# Designing a minibinder for a comb jelly pyrophosphatase-like protein

Let's begin with the surface our binder covers. It belongs to a dTTP/UTP pyrophosphatase-like protein from Bolinopsis microptera, and it combines short helical stretches with neighbouring loops. Glycines leave the backbone accessible here, close to a phenylalanine, an isoleucine and some aspartates.

Here is the target, possibly one domain of the full protein: MTEHSLFGNYRIILASTSPRRIELIKQIGIKAEIIPSDFEENLPKSSFPTPADYVIATAEGKACKVFSENTDAVVIGADTVVVIDNKILEKPSDAQCAHTMLSRLSGRIHHLVTGVCICYQDIKHTFHVQTEVKLIDLSPDLIDWYIGTGEPFDKAGGYGTRGKGAILVDRIAGCPFSMMGLPLQKLHSELSRILG

And here is our starting design, a helical minibinder of 85 residues: GEAYRRALEAMAELKRKKEKAMDTLNDPRSGLTVERVEELMREVKRAYRRFKRHVDPDDAKRLVLWSKYVAEQLEKRRKELLAQQ

Here is the predicted structure of the unmutated complex.
């Protein structure tokens, strides 16, 4: 049985420790080295006109940091944020914060925005992909129940879709892989153009 | 190793006790009494102490925040039941 690696003639590095991104890049057959980026993710959000600009700059910082020590490789960095009302939602600091976030998202459309940076030779290419997510109207009892599952406490925006939070989602429009942390179709397209 | 396996067991036990507590609080048929709630509080507290012996809380922030929430919910229900006496 023969296994074919996409872009197999290139040394490819994923500058991320995200288990989801590692699974996603492997899913499409890219054999990537995993090299964590030690880029400090403390860029001031207020210095960026939009959340997309912020997430692109963060992805670029991650990729460039690893690329500076691995200049013979194709280095991929990424960052994902949850956005509503042009504001980035972070992981909740406690249960009250989780309740506030879920109440804010209730019955509304919000966006998952993933920025990606590809570094190779003299190229530094960035892009972003956003996915629209609408939650159902969340009753206070449903919010309390969901917080009781423990799922909100390590998730931006206070929820996730792979566990019990699946019942909160009314619909999703756009790339589901971008929502999970890496826009696989766009990534493949842009890598093909750059390496092609 | 044995230390890693004991940490995983402690985390799993804490998760089970928190799930049991929340399932019981959310079940309208549970017939909750002060004594039952206090039993759940003791079970979660015991599991949390074991968890702390094997896992640095800074490495498991989600479990710490979740455990705090469960403890608060149990105490809230205990107070509600006492007020009905």
């Amino acid at each position: 049985m023969t296994e074919h690696s996409l872009f197999g003639n290139y040394r490819i590095i994923l500058a991320s420790t995200s288990p989801r991104r590692i699974e996603l890049i492997k899913q499409i057959g890219i054999k990537a080295e995993i090299i964590p980026s030690d880029f400090e993710e403390n860029l001031p959000k207020s210095s960026f006109p939009t959340p997309a600009d912020y997430v692109i700059a963060t992805a670029e910082g991650k990729a460039c940091k690893v690329f500076s020590e691995n200049t013979d490789a194709v280095v991929i960095g990424a960052d994902t944020v949850v956005v509503i009302d042009n504001k980035i939602l972070e992981k909740p600091s406690d249960a009250q914060c989780a309740h506030t976030m879920l109440s804010r998202l209730s019955g509304r459309i919000h966006h998952l925005v993933t920025g990606v940076c590809i570094c190779y030779q003299d190229i530094k290419h960035t892009f972003h992909v956003q996915t629209e997510v609408k939650l159902i109207d969340l009753s206070p009892d449903l919010i309390d129940w969901y917080i009781g599952t423990g799922e909100p406490f390590d998730k931006a925006g206070g929820y996730g879709t792979r566990g019990k939070g699946a019942i909160l989602v009314d619909r999703i429009a756009g790339c589901p892989f971008s929502m999970m942390g890496l826009p696989l179709q766009k990534l493949h397209s842009e890598l093909s153009r750059i390496l092609g | 190793g044995e230390a890693y396996r004991r940490a995983l067991e402690a985390m799993a036990e804490l998760k089970r006790k928190k799930e049991k507590a929340m399932d019981t609080l959310n079940d309208p048929r549970s017939g909750l009494t002060v004594e039952r709630v206090e039993e759940l509080m003791r079970e979660v507290k015991r599991a949390y102490r074991r968890f702390k012996r094997h896992v640095d809380p800074d490495d498991a922030k989600r479990l710490v925040l979740w455990s705090k929430y469960v403890a608060e919910q149990l105490e809230k229900r205990r107070k509600e039941l006492l007020a009905q006496q």

Every structure you will meet is computed, and every verdict on binding comes from a prediction about the interface, never from a measurement.

At the outset, the binder's third helix presents Arg62, Leu65, Trp66 and Tyr69 to the target, while its first helix adds Met22. A script chooses the mutations, and each candidate is built from, and compared with, the best design so far. Mutations always refer to the binder.

## 1. R62L/Y69N

R62L/Y69N is predicted to be strongly deleterious. In the starting design, Arg62 forms a salt bridge with the target's Asp154, hydrogen-bonds to the Gly150 backbone and lies against Phe153. Tyr69 covers the target's Ala95, Ile147 and Gly148 and hydrogen-bonds to the Asp144 backbone. The candidate cannot be placed reliably. Leucine lacks the charge and asparagine the ring, so either could be responsible.

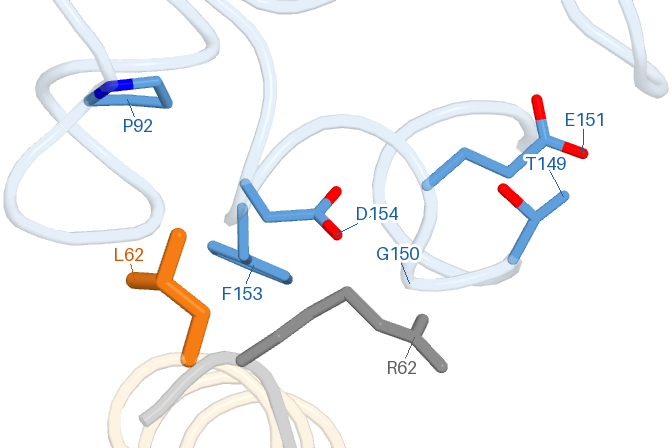
R62L overlaid on the earlier pose near Gly150, Phe153 and Asp154, with the old side chain gray, the new one orange and target residues blue. In every panel, a dashed line is a polar contact in that particular model; a bond that most other predictions lack is treated as absent in the text.

## 2. L65F/Y69F

With L65F/Y69F, the design falls far behind in the prediction. Leu65 normally rests against the target's Ser93 and Phe153, and phenylalanine brings a larger, more rigid group to that spot. At binder position 69, the ring stays but its hydroxyl goes. No dependable pose emerges, and this pair alone cannot apportion the blame.

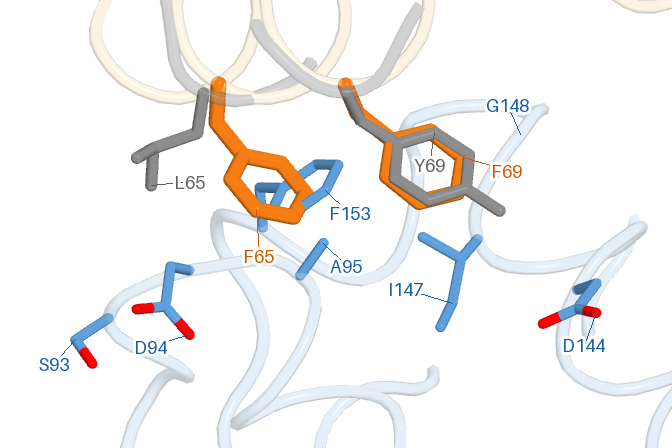
L65F/Y69F overlaid on the earlier pose, with the target's Ser93, Ala95, Asp144, Ile147 and Phe153.

## 3. H54N

H54N underperforms badly in silico. His54, in the binder's second helix, has no lasting contact with the target, yet the model is unsure where this candidate sits. The contacts offer no explanation.

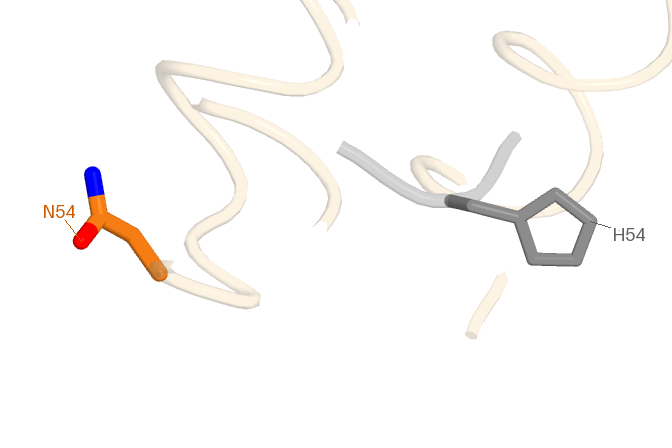
H54N overlaid on the earlier pose, with no target residue near enough to draw.

## 4. K20E

K20E is predicted to be neutral. It reverses a charge on the binder's first helix, where neither lysine nor glutamate consistently reaches the target. We keep the starting design.

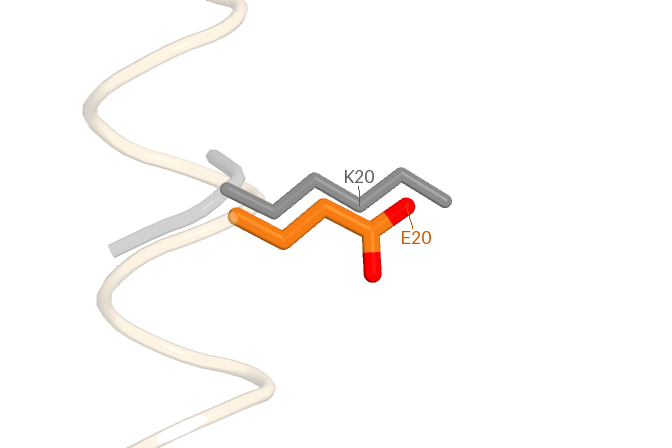
K20E, with no target residue close enough to show.

## 5. W66Y/Y69F

The prediction for W66Y/Y69F is much weaker binding. Trp66 lies across the target's Thr149, Gly150 and Phe153 and hydrogen-bonds to the Gly148 backbone. Tyrosine is smaller and holds its hydrogen-bond donor in a different place, so it may be unable to do both jobs. But Tyr69 also loses its hydroxyl, and the uncertain pose cannot tell us which matters.

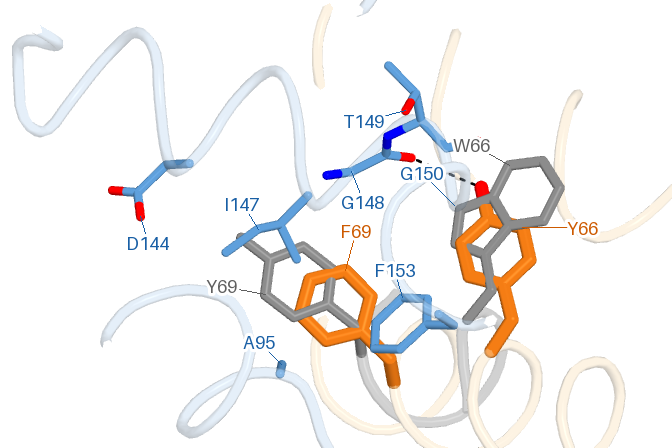
W66Y/Y69F beside the target's Asp144, Ile147, Gly148, Thr149, Gly150 and Phe153.

## 6. L65F

Now L65F appears alone, and it comes out far behind in the prediction, without a trustworthy pose. This mutation could therefore account for candidate 2 by itself. I would infer that the space by the target's Ser93 and Phe153 suits a branched leucine better than an aromatic ring.

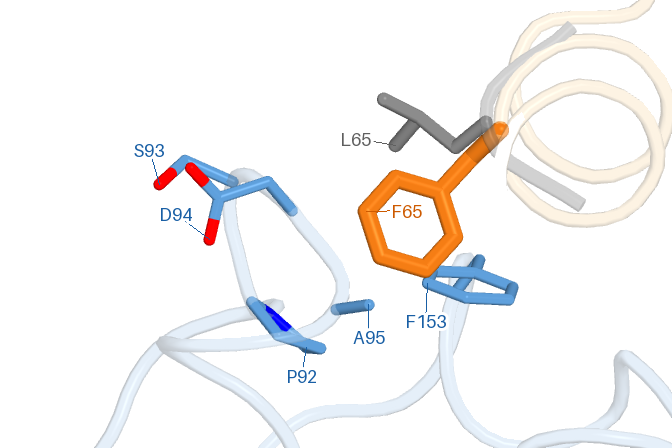
L65F overlaid on the earlier pose, near the target's Pro92, Ser93 and Phe153.

## 7. M22A/Y69F

M22A/Y69F is predicted to weaken binding sharply. Met22 reaches from the binder's first helix to the target's Gly148, probably too far for alanine, and the placement becomes unreliable. Notice that Y69F has had a partner each time, so we cannot say what the hydroxyl alone is worth.

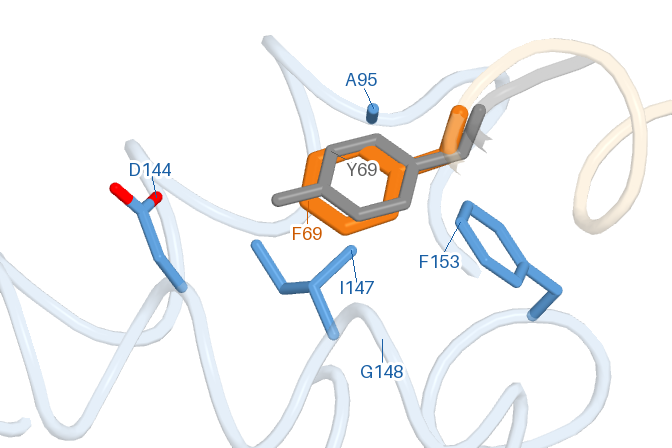
Y69F with the target's Ala95, Asp144, Ile147 and Gly148.

## 8. K15E/K79E

K15E/K79E outperforms the starting design in silico. These positions, in the binder's first and third helices, make no steady target contact before or after. The glutamates make a lysine- and arginine-rich binder less positive, which might ease repulsion within it, though we cannot credit either individually. This becomes the best design so far, and both mutations carry forward.

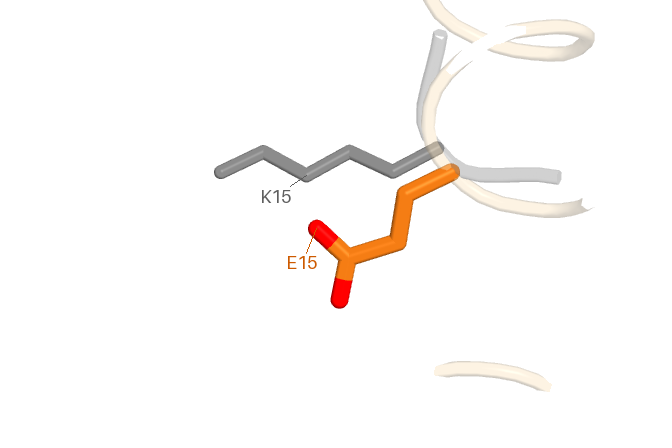
K15E, with no target residue within drawing distance.

## 9. R62K/W66Y

For R62K/W66Y, the predicted effect is severely deleterious. In the best design so far, Arg62 touches the target's Phe153 and Asp154 and bonds to the Gly150 backbone, though its salt bridge is absent. Trp66 still bonds to the Gly148 backbone. Lysine keeps the charge but lacks arginine's flat guanidinium group, and tyrosine lacks the indole. Either could explain why no convincing pose remains.

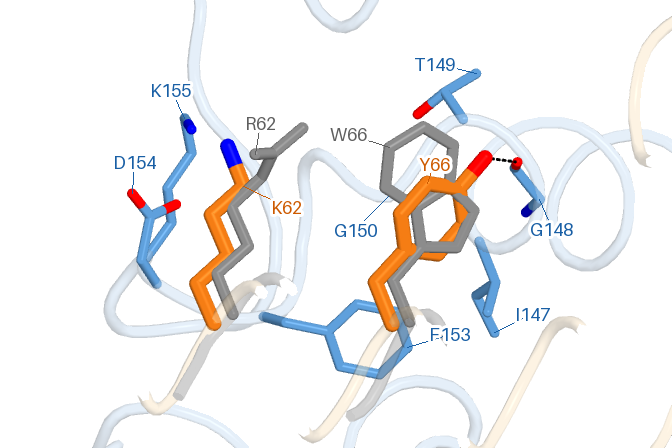
R62K/W66Y among the target's Gly148, Thr149, Gly150, Phe153 and Asp154.

## 10. L65F

L65F returns on the new background and again underperforms by a wide margin in silico. Leucine's fit against the target's Ser93 and Phe153 gives way to an uncertain placement, reinforcing the idea that room here is limited.

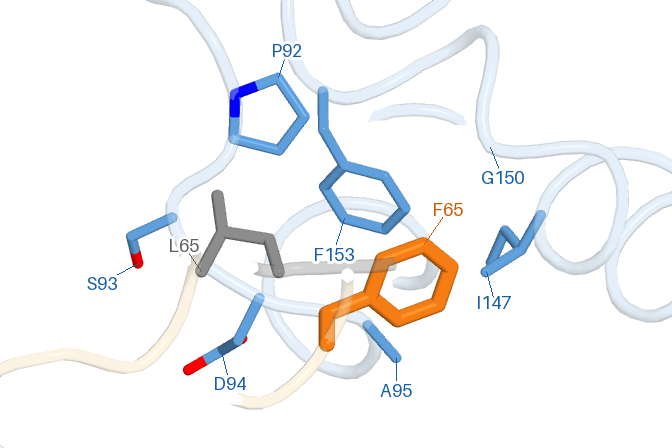
L65F beside the target's Ser93, Ala95 and Phe153.

## 11. R62Y

R62Y is predicted to weaken binding greatly. This time we have a pose to inspect. Tyrosine still touches the target's Phe153 and Asp154, but the hydrogen bond to Gly150 disappears, and so does the positive charge beside the aspartate. Filling the space is apparently not enough.

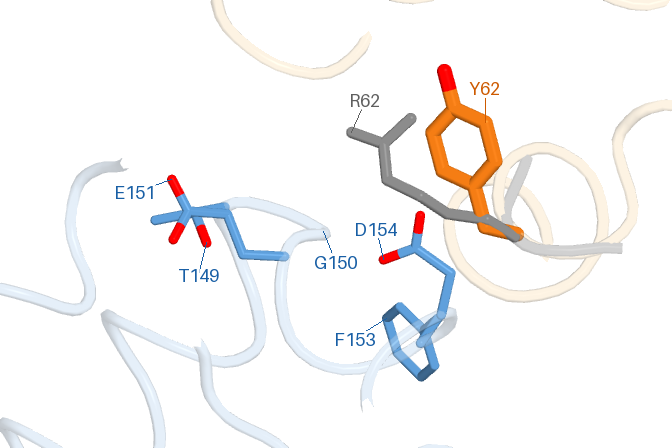
R62Y with the target's Gly150, Phe153 and Asp154.

## 12. M22T/Y69W

M22T/Y69W lands far behind in the prediction, with its position on the target unresolved. Threonine may be too short to reach the target's Gly148 as Met22 does. Tryptophan may be too bulky for Tyr69's seat on Ala95, Ile147 and Gly148. The two effects cannot be separated.

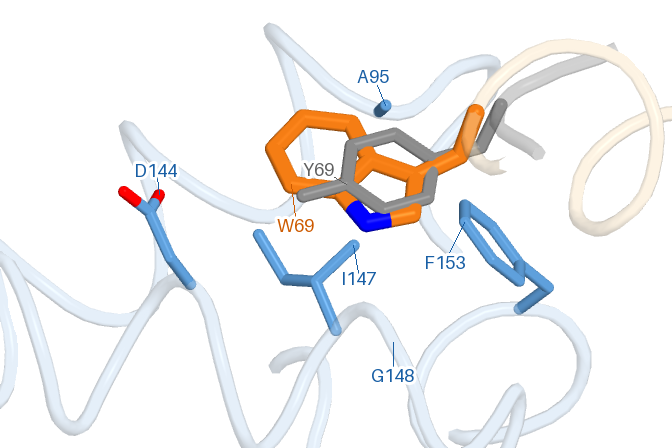
Y69W near the target's Ala95, Ile147 and Gly148.

## 13. Y4E

Y4E is predicted to be beneficial. Neither residue has a persistent target contact, so the interface does not explain the gain. Glutamate near the start of a helix often stabilizes it, which is one possibility. Glu4 joins Glu15 and Glu79 in the best design so far.

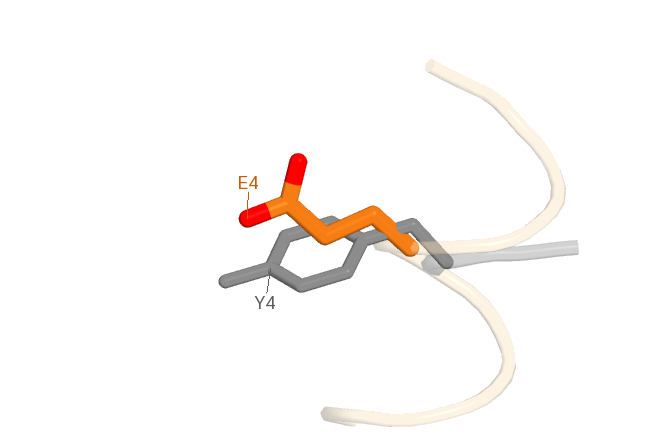
Y4E, with no target residue near enough to appear.

## 14. W66F

W66F comes out behind in the prediction. Phenylalanine still lies against the target's Gly148, Thr149, Gly150 and Phe153, but without the indole NH it cannot hydrogen-bond to the Gly148 backbone. The salt bridge from Arg62 to the target's Asp154, present again in the best design so far, is also lost. Tryptophan seems to supply both a surface and a well-placed donor.

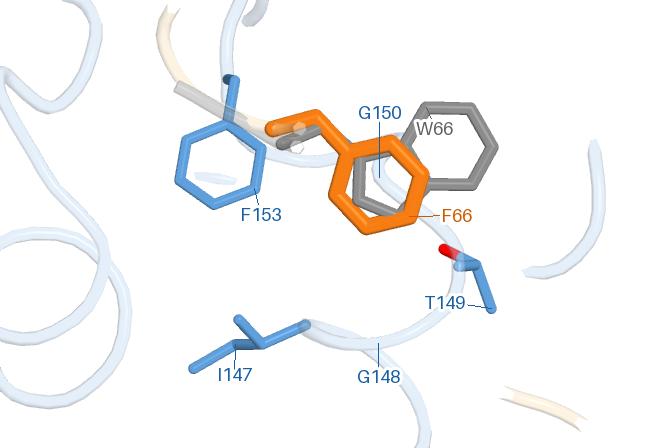
W66F against the target's Gly148, Thr149, Gly150 and Phe153.

## 15. H54N/Q73K

H54N/Q73K leaves predicted binding essentially unchanged, and we do not keep it. Neither position, in the binder's second and third helices, steadily touches the target with either residue. Recall that H54N alone was heavily penalized in candidate 3. The new background or Lys73 may compensate, but the contacts cannot tell us.

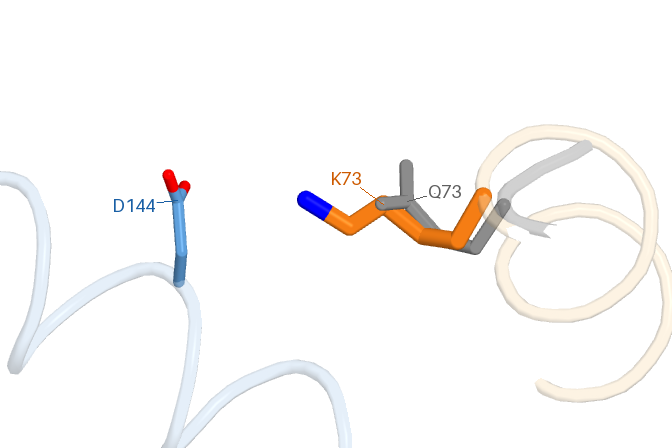
Q73K and the target's Asp144.

## 16. K18L

K18L is predicted to strengthen binding. Position 18, in the binder's first helix, has no stable target contact as lysine or leucine. Next door, however, the binder's Glu19 gains a salt bridge with the target's Lys164, and Trp66 now presses against Gly148. Perhaps removing a neighbouring positive charge frees Glu19, or leucine subtly resettles the helix. Leu18 is carried into the best design so far.

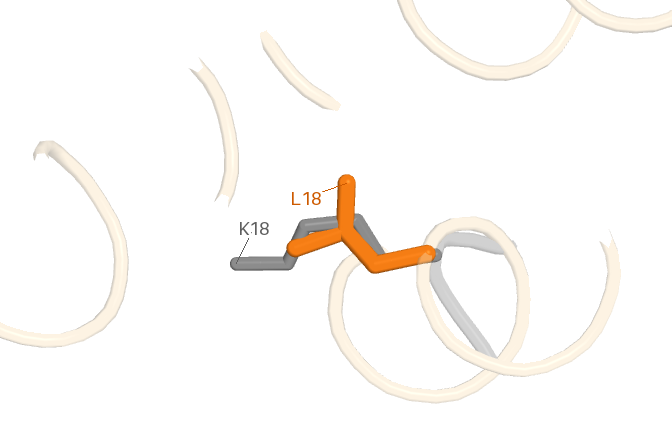
K18L, with no target residue close enough to include.

## 17. Y69D

Y69D underperforms heavily in silico. In the best design so far, Tyr69 spans the target's Ala95, Ile147 and Gly148, though it no longer bonds to Asp144. Aspartate reaches only Ala95. It probably leaves a nonpolar patch uncovered while bringing negative charge near the target's Asp144.

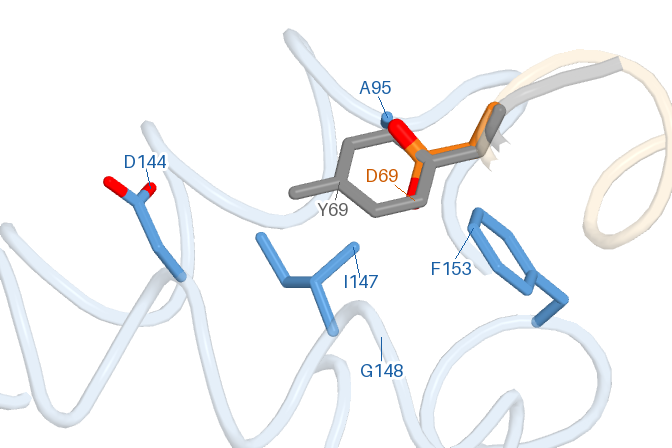
Y69D with the target's Ala95, Asp144, Ile147 and Gly148.

## What the target wants from a binder

The overall best is candidate 16, which carries Y4E/K15E/K18L/K79E and comes out far ahead of the start, with a confidently predicted interface.

Here is its sequence: GEAERRALEAMAELERKLEKAMDTLNDPRSGLTVERVEELMREVKRAYRRFKRHVDPDDAKRLVLWSKYVAEQLEKRREELLAQQ

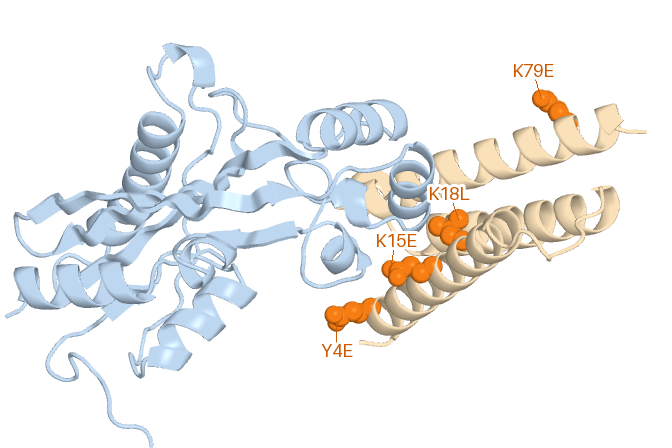
The final complex, with the target pale blue, the binder pale orange and the side chains that differ from the start as orange spheres.

So what do the predictions favor? They favor keeping the binder's third helix face intact. At position 62, that means arginine, lying against the target's Phe153 and pairing with Asp154. At 65, it means a compact hydrophobic leucine by Ser93 and Phe153. At 66, tryptophan covers Gly148 through Gly150 and Phe153 while bonding to the Gly148 backbone. At 69, tyrosine spreads its ring over Ala95, Ile147 and Gly148.

From the binder's first helix, Met22 reaches the target's Gly148 and Glu19 pairs with its Lys164, although neither is tested alone.

The predictions disfavor phenylalanine at binder positions 65 and 66, tyrosine at 62 and aspartate at 69. Every candidate that alters a starting contact residue falls behind, even with conservative mutations. The predicted gains come from outside that face, by replacing lysines and a tyrosine with glutamate or leucine while preserving the side chains that meet the target.